# A helical minibinder for an oak pentatricopeptide repeat protein

The surface this binder covers is mostly helical, a patch of leucines, phenylalanines and small side chains bordered by charged residues. It belongs to a pentatricopeptide repeat-containing protein from Quercus (oak), and the sequence may be a single domain. All structures and binding effects here are computed, not measured.

Target: MEKKGYQPDAITCGTLLNFLCKIGETGVAIRLLRKLEKENFELNVVLYNTVIDSLCKDRLVNDALNLLSEMMSKGIQPDLVTYNSLVQGLCNFGRGREAATLLNEMEQRKVMPDVQTFNILVDTLCKEGRLTEAKEVFRVMI

Starting binder: DEFSRLLEEFIQAVPGGGNDEVFAEFEERLERLLARLENDDDDDDDDDDDDDLRRSVRVMLKMMRIYREVKSQ

Co-folded model of the target and the binder:
Amino acid sequence: MEKKGYQPDAITCGTLLNFLCKIGETGVAIRLLRKLEKENFELNVVLYNTVIDSLCKDRLVNDALNLLSEMMSKGIQPDLVTYNSLVQGLCNFGRGREAATLLNEMEQRKVMPDVQTFNILVDTLCKEGRLTEAKEVFRVMI
Amino acid sequence: DEFSRLLEEFIQAVPGGGNDEVFAEFEERLERLLARLENDDDDDDDDDDDDDLRRSVRVMLKMMRIYREVKSQ
Repeated sequence: MEKKGYQPDAITCGTLLNFLCKIGETGVAIRLLRKLEKENFELNVVLYNTVIDSLCKDRLVNDALNLLSEMMSKGIQPDLVTYNSLVQGLCNFGRGREAATLLNEMEQRKVMPDVQTFNILVDTLCKEGRLTEAKEVFRVMI
Repeated sequence: DEFSRLLEEFIQAVPGGGNDEVFAEFEERLERLLARLENDDDDDDDDDDDDDLRRSVRVMLKMMRIYREVKSQ
């Protein structure tokens, strides 16, 4: 029995959640996500990533960090997309120390940074005028 | 593929504001689509695409009902 492709539930839920986030209804998307959990829908990392990414872009990084904690408490493991969105959000809004803390958690959980992760760091350090540190991150990336 | 077209029409219609009517029409059209899919399904032995389509429509309808509950709160 091949386990077919994707669950239709997850794709359909993700489509609506992503749409709500794009039209500025991110608060409704969060409440809908939580209601879906209570209705025993199968939630996955992709659904959480959709809302987390939107929250980070809307300057609601604290709410995004809360969702990170919620997904872990439900046994849904954050992945590289999860961490890249959060690191980008923290860095975009001047919270670089928290981004560094999250990168350490990422490593402890054996989620390995990729080129995008390093590009976020280098870009942030350059914008902050920390060119020596940006050069060191770039050198380590090689 | 009627579901995909309905979804695209809904997505394009919502950004104009006045969204309650657009959401209600989308839900009503989904209900009619589901009814037609269930009526055609007397002898469904192996058509996974039709089963997946019916499930997708049912899930979207349930999400629309939950959305209305969340908005009304």

The 73-residue binder meets the target with helices 1 and 3. Each step mutates the reference, the best design so far, and is compared with it.

## Helix 1 and the middle of helix 3

What does P15G do in the binder's helix 1?

Predicted binding is improved, and this becomes the reference. P15 has no stable contact, and glycine only grazes the target's F19. Elsewhere, binder F3, L7 and F10 reach target I11, T12 and L16 respectively, while binder M60 and Y67 leave target T12 and L20. Removing the rigid proline may let helix 1 settle closer.

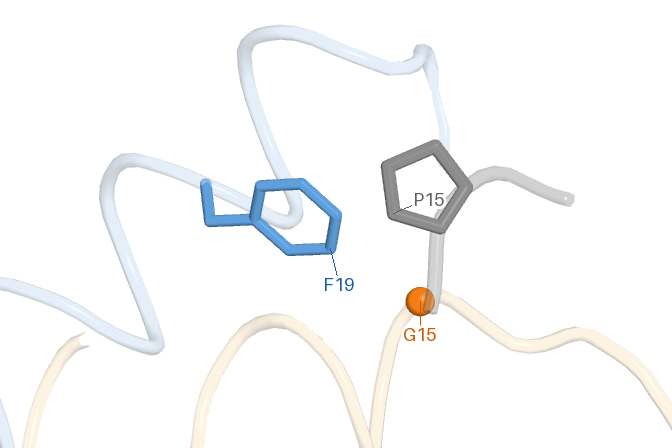
P15G near target F19, with the old binder laid onto the new pose, the old side chain gray, the new one orange and target residues blue. In every panel, a dashed line is a polar contact in that particular model; a bond that most other predictions lack is treated as absent in the text.

How does S56F fare in the binder's helix 3?

It is predicted to be very harmful and is dropped. The serine only brushes the target's P8, and with phenylalanine the binder cannot be placed reliably. There may be no room for a ring here.

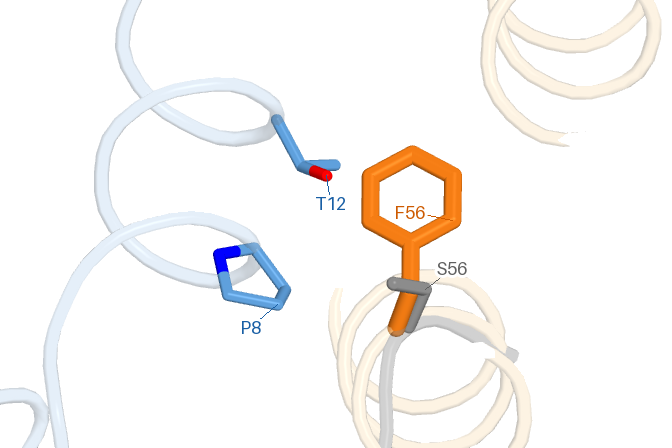
S56F near target P8 and T12, laid onto the earlier pose.

What about M63L, further along that helix?

It scores above the reference and replaces it. Methionine lies against the target's T12, C13, L16 and L36. Leucine keeps all but L16, and binder Y67 regains target L20. A less flexible hydrophobic side chain may suit this pocket, though the contacts alone do not explain the gain.

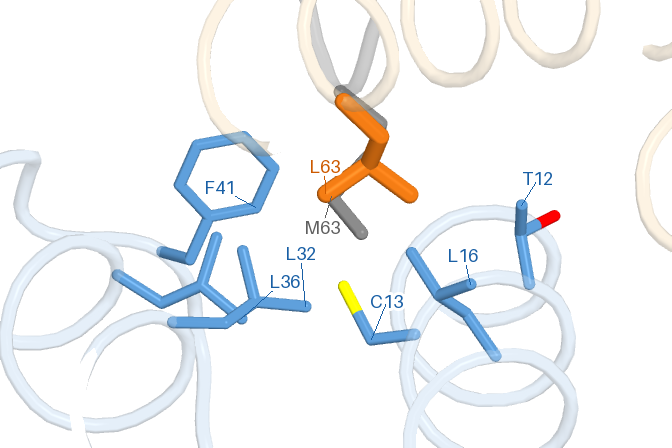
M63L among target T12, C13, L16, L32, L36 and F41.

What happens with F3E in helix 1 and D48P in helix 3?

Predicted binding is reduced, so neither is kept. Binder F3 rests on the target's I11, a hydrophobic contact that glutamate gives up. Position 48 makes no lasting contact with either side chain, but proline could disturb its helix. Either mutation could be responsible.

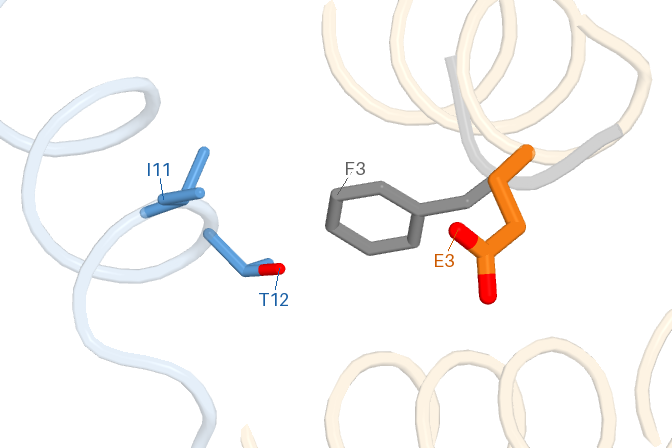
F3E near target I11 and T12.

## The C-terminal part of helix 3

How does the binder respond to Y67M?

The variant ranks far lower and is set aside. Tyrosine covers the target's L20 and V28, while methionine yields no trustworthy complex. A thin, flexible chain perhaps cannot replace a broad ring on this nonpolar surface.

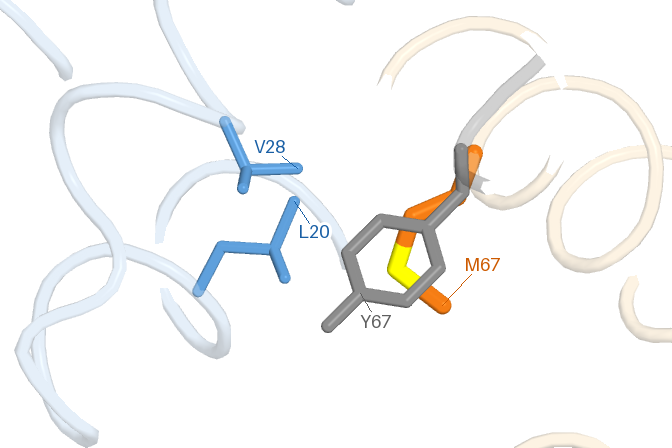
Y67M beside target L20 and V28.

What do K62R and I66V do together?

The pair is predicted to be advantageous, and both are carried forward. Binder K62 forms a salt bridge with the target's E39. Arginine instead hydrogen-bonds to the E39 backbone and still leans on target F41. The smaller valine retains target K35, E39 and F41 but lets go of L32.

Meanwhile, binder D52 reaches target Y6, V59 reaches P8, and Y67 trades V28 for L16. Neither mutation can be credited alone.

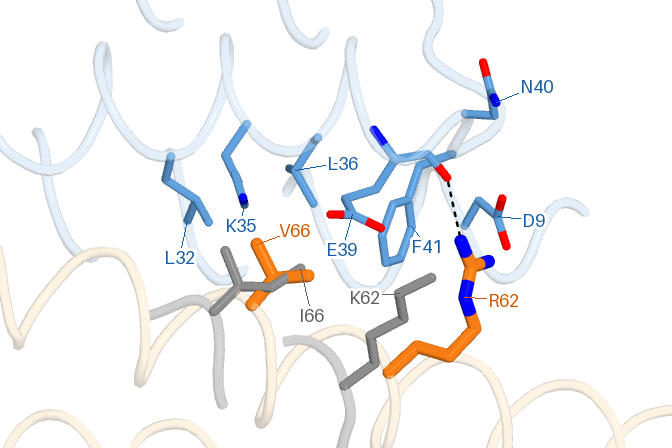
K62R and I66V near target D9, L32, K35, L36, E39, N40 and F41.

## Around the target's Y6

What follows from R55D in the binder's helix 3?

Predicted binding is greatly reduced, and arginine stays. R55 has no persistent contact in the reference, and aspartate only skims the target's Y6. Binder F3 gains target T12, but binder I11, V14 and D52 lose target T15, L16 and Y6 respectively. R55 pairs with target D9 in the starting design, so a negative charge here may be repelled.

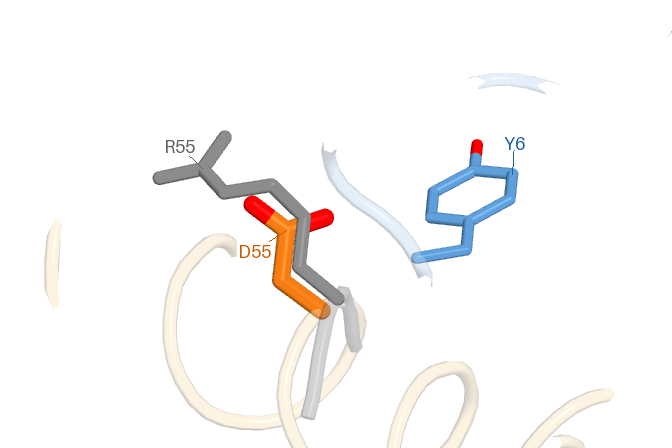
R55D near target Y6, with the old binder laid onto the new pose.

What does S56F do in the current reference?

It is again predicted to be severely damaging and is discarded. Binder S56 now hydrogen-bonds to the target's Y6, which phenylalanine's side chain cannot do, and no dependable pose emerges. The mutation also scores poorly before this bond appears, so bulk is the likelier shared cause.

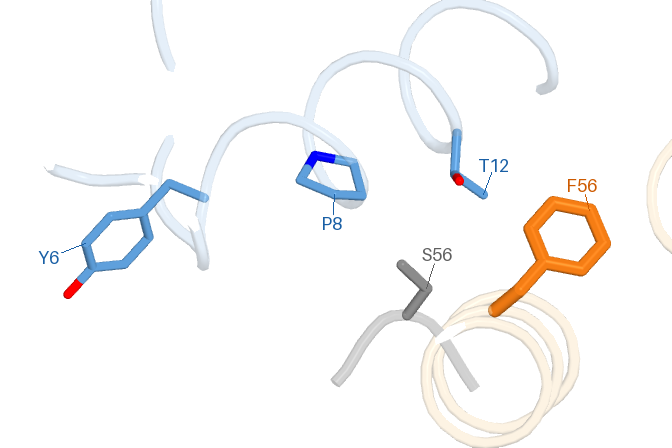
S56F beside target Y6, P8 and T12.

And when S56F comes with D52L, a turn earlier?

The pair scores far below the reference, which stands. Binder D52 and S56 both engage the target's Y6, and replacing them leaves the binder's position uncertain. S56F alone is enough for that, so little is learned about D52L.

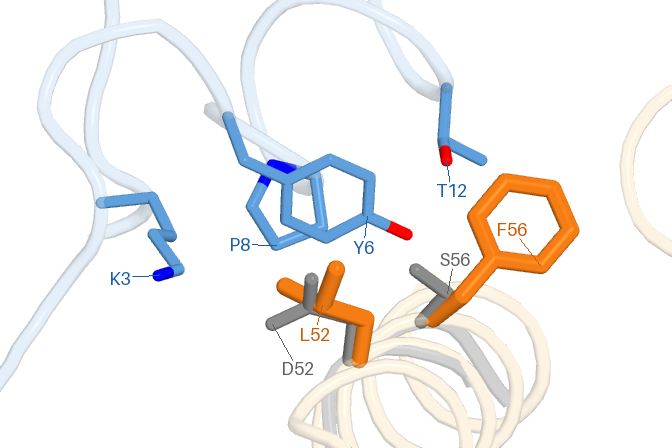
D52L and S56F near target K3, Y6, P8 and T12, laid onto the earlier pose.

## The rim, the central pocket and a loop

How do R62D in helix 3 and Q73L at the binder's tip fare?

They are predicted to be very harmful and are not adopted. No convincing complex forms. Aspartate removes the arginine that bonds to the target's E39 backbone and puts a negative charge near that glutamate. Binder Q73 only grazes target R31, making R62D the more plausible cause, though it is not isolated.

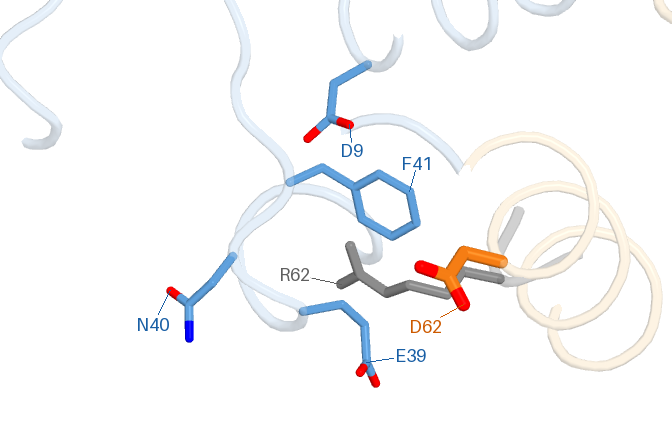
R62D near target D9, E39, N40 and F41, laid onto the earlier pose.

What is the effect of L63Q with K71N, both in helix 3?

Predicted binding is sharply reduced, leaving the reference in place. Binder L63 now nestles among the target's T12, C13, L16, L36 and F41, whereas K71 just brushes V28. The variant cannot be placed with confidence. Burying a polar amide in a largely nonpolar pocket is probably costly, but K71N may contribute.

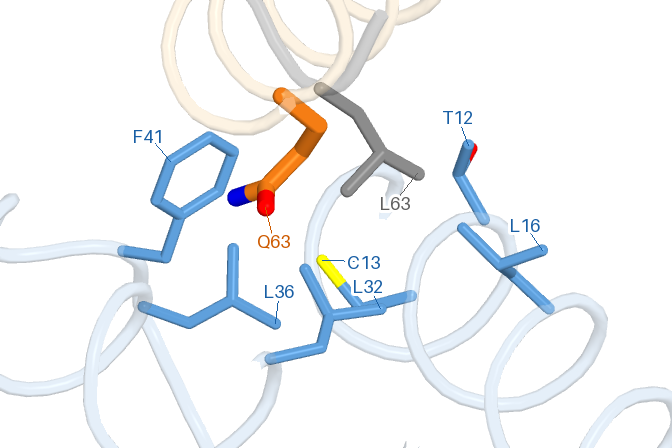
L63Q among target T12, C13, L16, L32, L36 and F41, laid onto the earlier pose.

What comes of I11Y in helix 1 with R62Y in helix 3?

This variant ranks far lower and is dropped, with no reliable pose. The binder's I11 sits against target T15, L16 and F19, where tyrosine may be too large. At 62, tyrosine removes the positive group that bonds to the target's E39 backbone. The two effects cannot be separated.

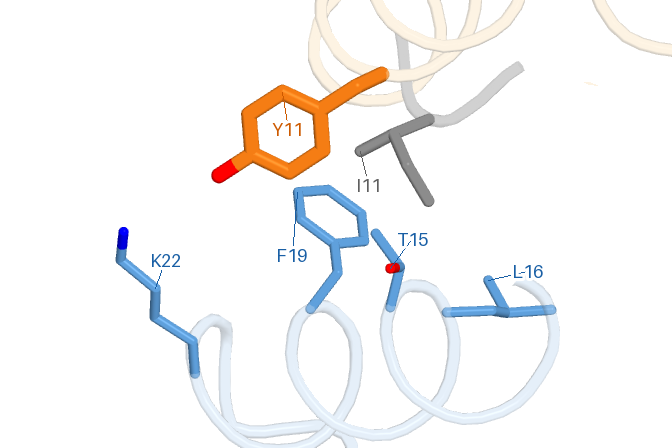
I11Y near target T15, L16, F19 and K22, laid onto the earlier pose.

What does D41Y do in a binder loop?

It is predicted to be harmless, ranking about level, and the reference stays. Neither aspartate nor tyrosine keeps any contact with the target, which fits the lack of effect.

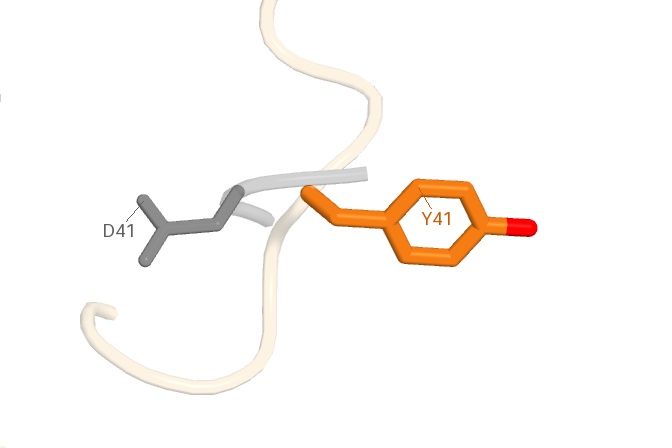
D41Y, with no target residue close enough to draw.

## Around the target's T12

What happens with L7F in helix 1 and M60A in helix 3?

Together they are predicted to be helpful and give a new reference. Phenylalanine covers the target's T12 and T15, as leucine does, and alanine, like methionine, only skims T12. Binder R55 gains target Y6 and V66 gains L36, while Y67 loses L20 and V70 loses its backbone hydrogen bond to R31. The smaller residue may make room for the larger, but neither is tested alone.

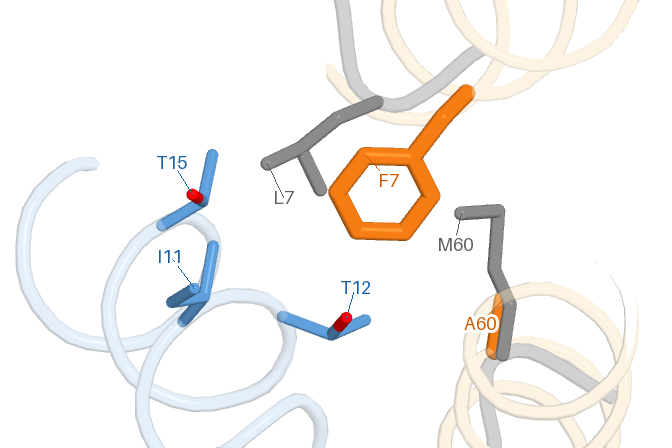
L7F and M60A near target I11, T12 and T15.

How does L63I compare?

It scores far below the reference, so leucine remains. Leucine touches the target's T12, C13, L16, L32 and L36. Isoleucine keeps T12 and C13 and adds F41 but loses the target's leucines, and binder D52 and S56 both release target Y6. Branching nearer the backbone seems to fit poorly, suggesting that shape matters as well as hydrophobicity.

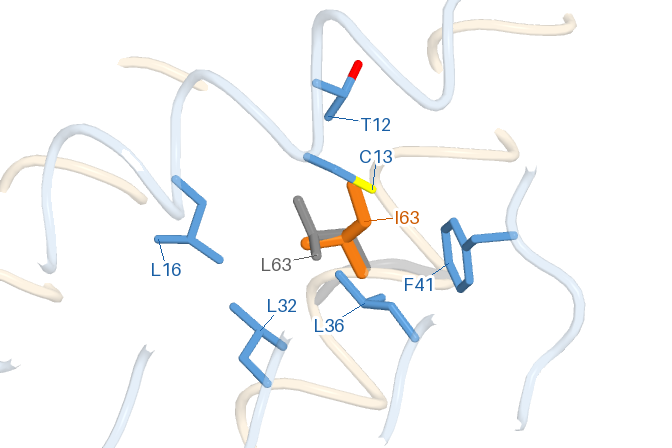
L63I among target T12, C13, L16, L32, L36 and F41.

What about L63N with V70M, both in helix 3?

The combination is predicted to be severely damaging and is not kept. No credible pose is found. Asparagine brings a polar group into the pocket that binder L63 fills, and methionine lengthens a side chain resting against target R31, L32 and K35. The result echoes the L63Q variant, but each includes a second mutation.

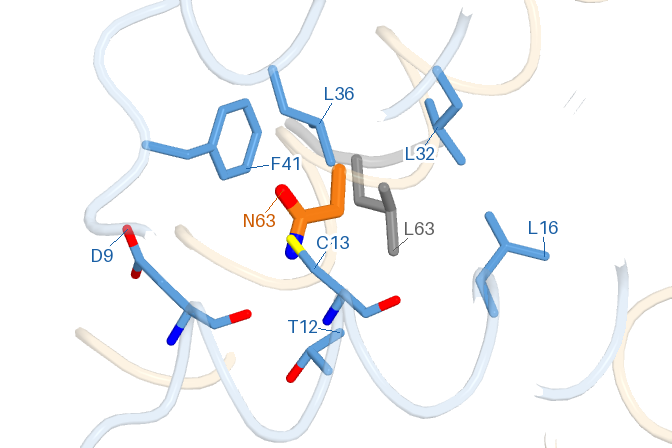
L63N near target D9, T12, C13, L16, L32, L36 and F41, laid onto the earlier pose.

## The whole interface

The best design carries L7F, P15G, M60A, K62R, M63L and I66V. It ranks far higher than the start, and its interface is predicted with confidence.

Final binder: DEFSRLFEEFIQAVGGGGNDEVFAEFEERLERLLARLENDDDDDDDDDDDDDLRRSVRVALRLMRVYREVKSQ

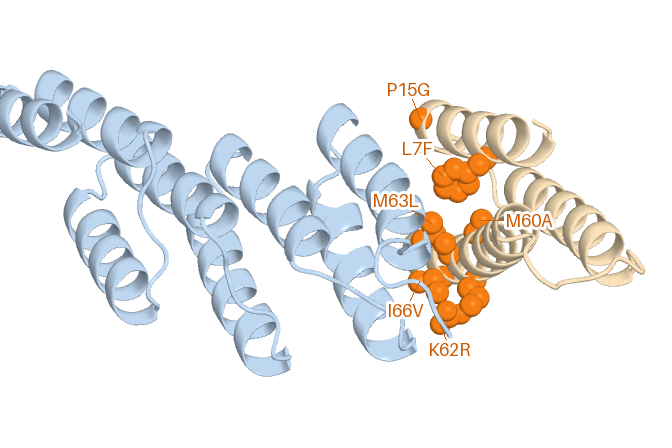
The final complex, with the target pale blue, the binder pale orange and side chains that differ from the start as orange spheres.

At the center, the predictions favor leucine at binder position 63, against the target's T12, C13, L16, L32 and L36. Nonpolar binder residues surround it: V59, V66 and V70 on helix 3, with aromatic Y67 on target L16. From helix 1, F7, F10, I11 and V14 cover target T12, T15, L16 and F19. Glycine is preferred to proline at 15, while F7 with A60, and R62 with V66, are supported only as pairs.

At the edges, the favored design has a small S56 and D52 bonding to the target's Y6, R55 beside them, R62 at the target's E39 backbone, and E69 paired with target K35.

The predictions argue against phenylalanine at binder position 56, aspartate at 55, isoleucine at 63 and methionine at 67. Less certainly, since these come with other mutations, they also disfavor polar residues at 3 or 63, aspartate at 62, and tyrosine at 11 or 62.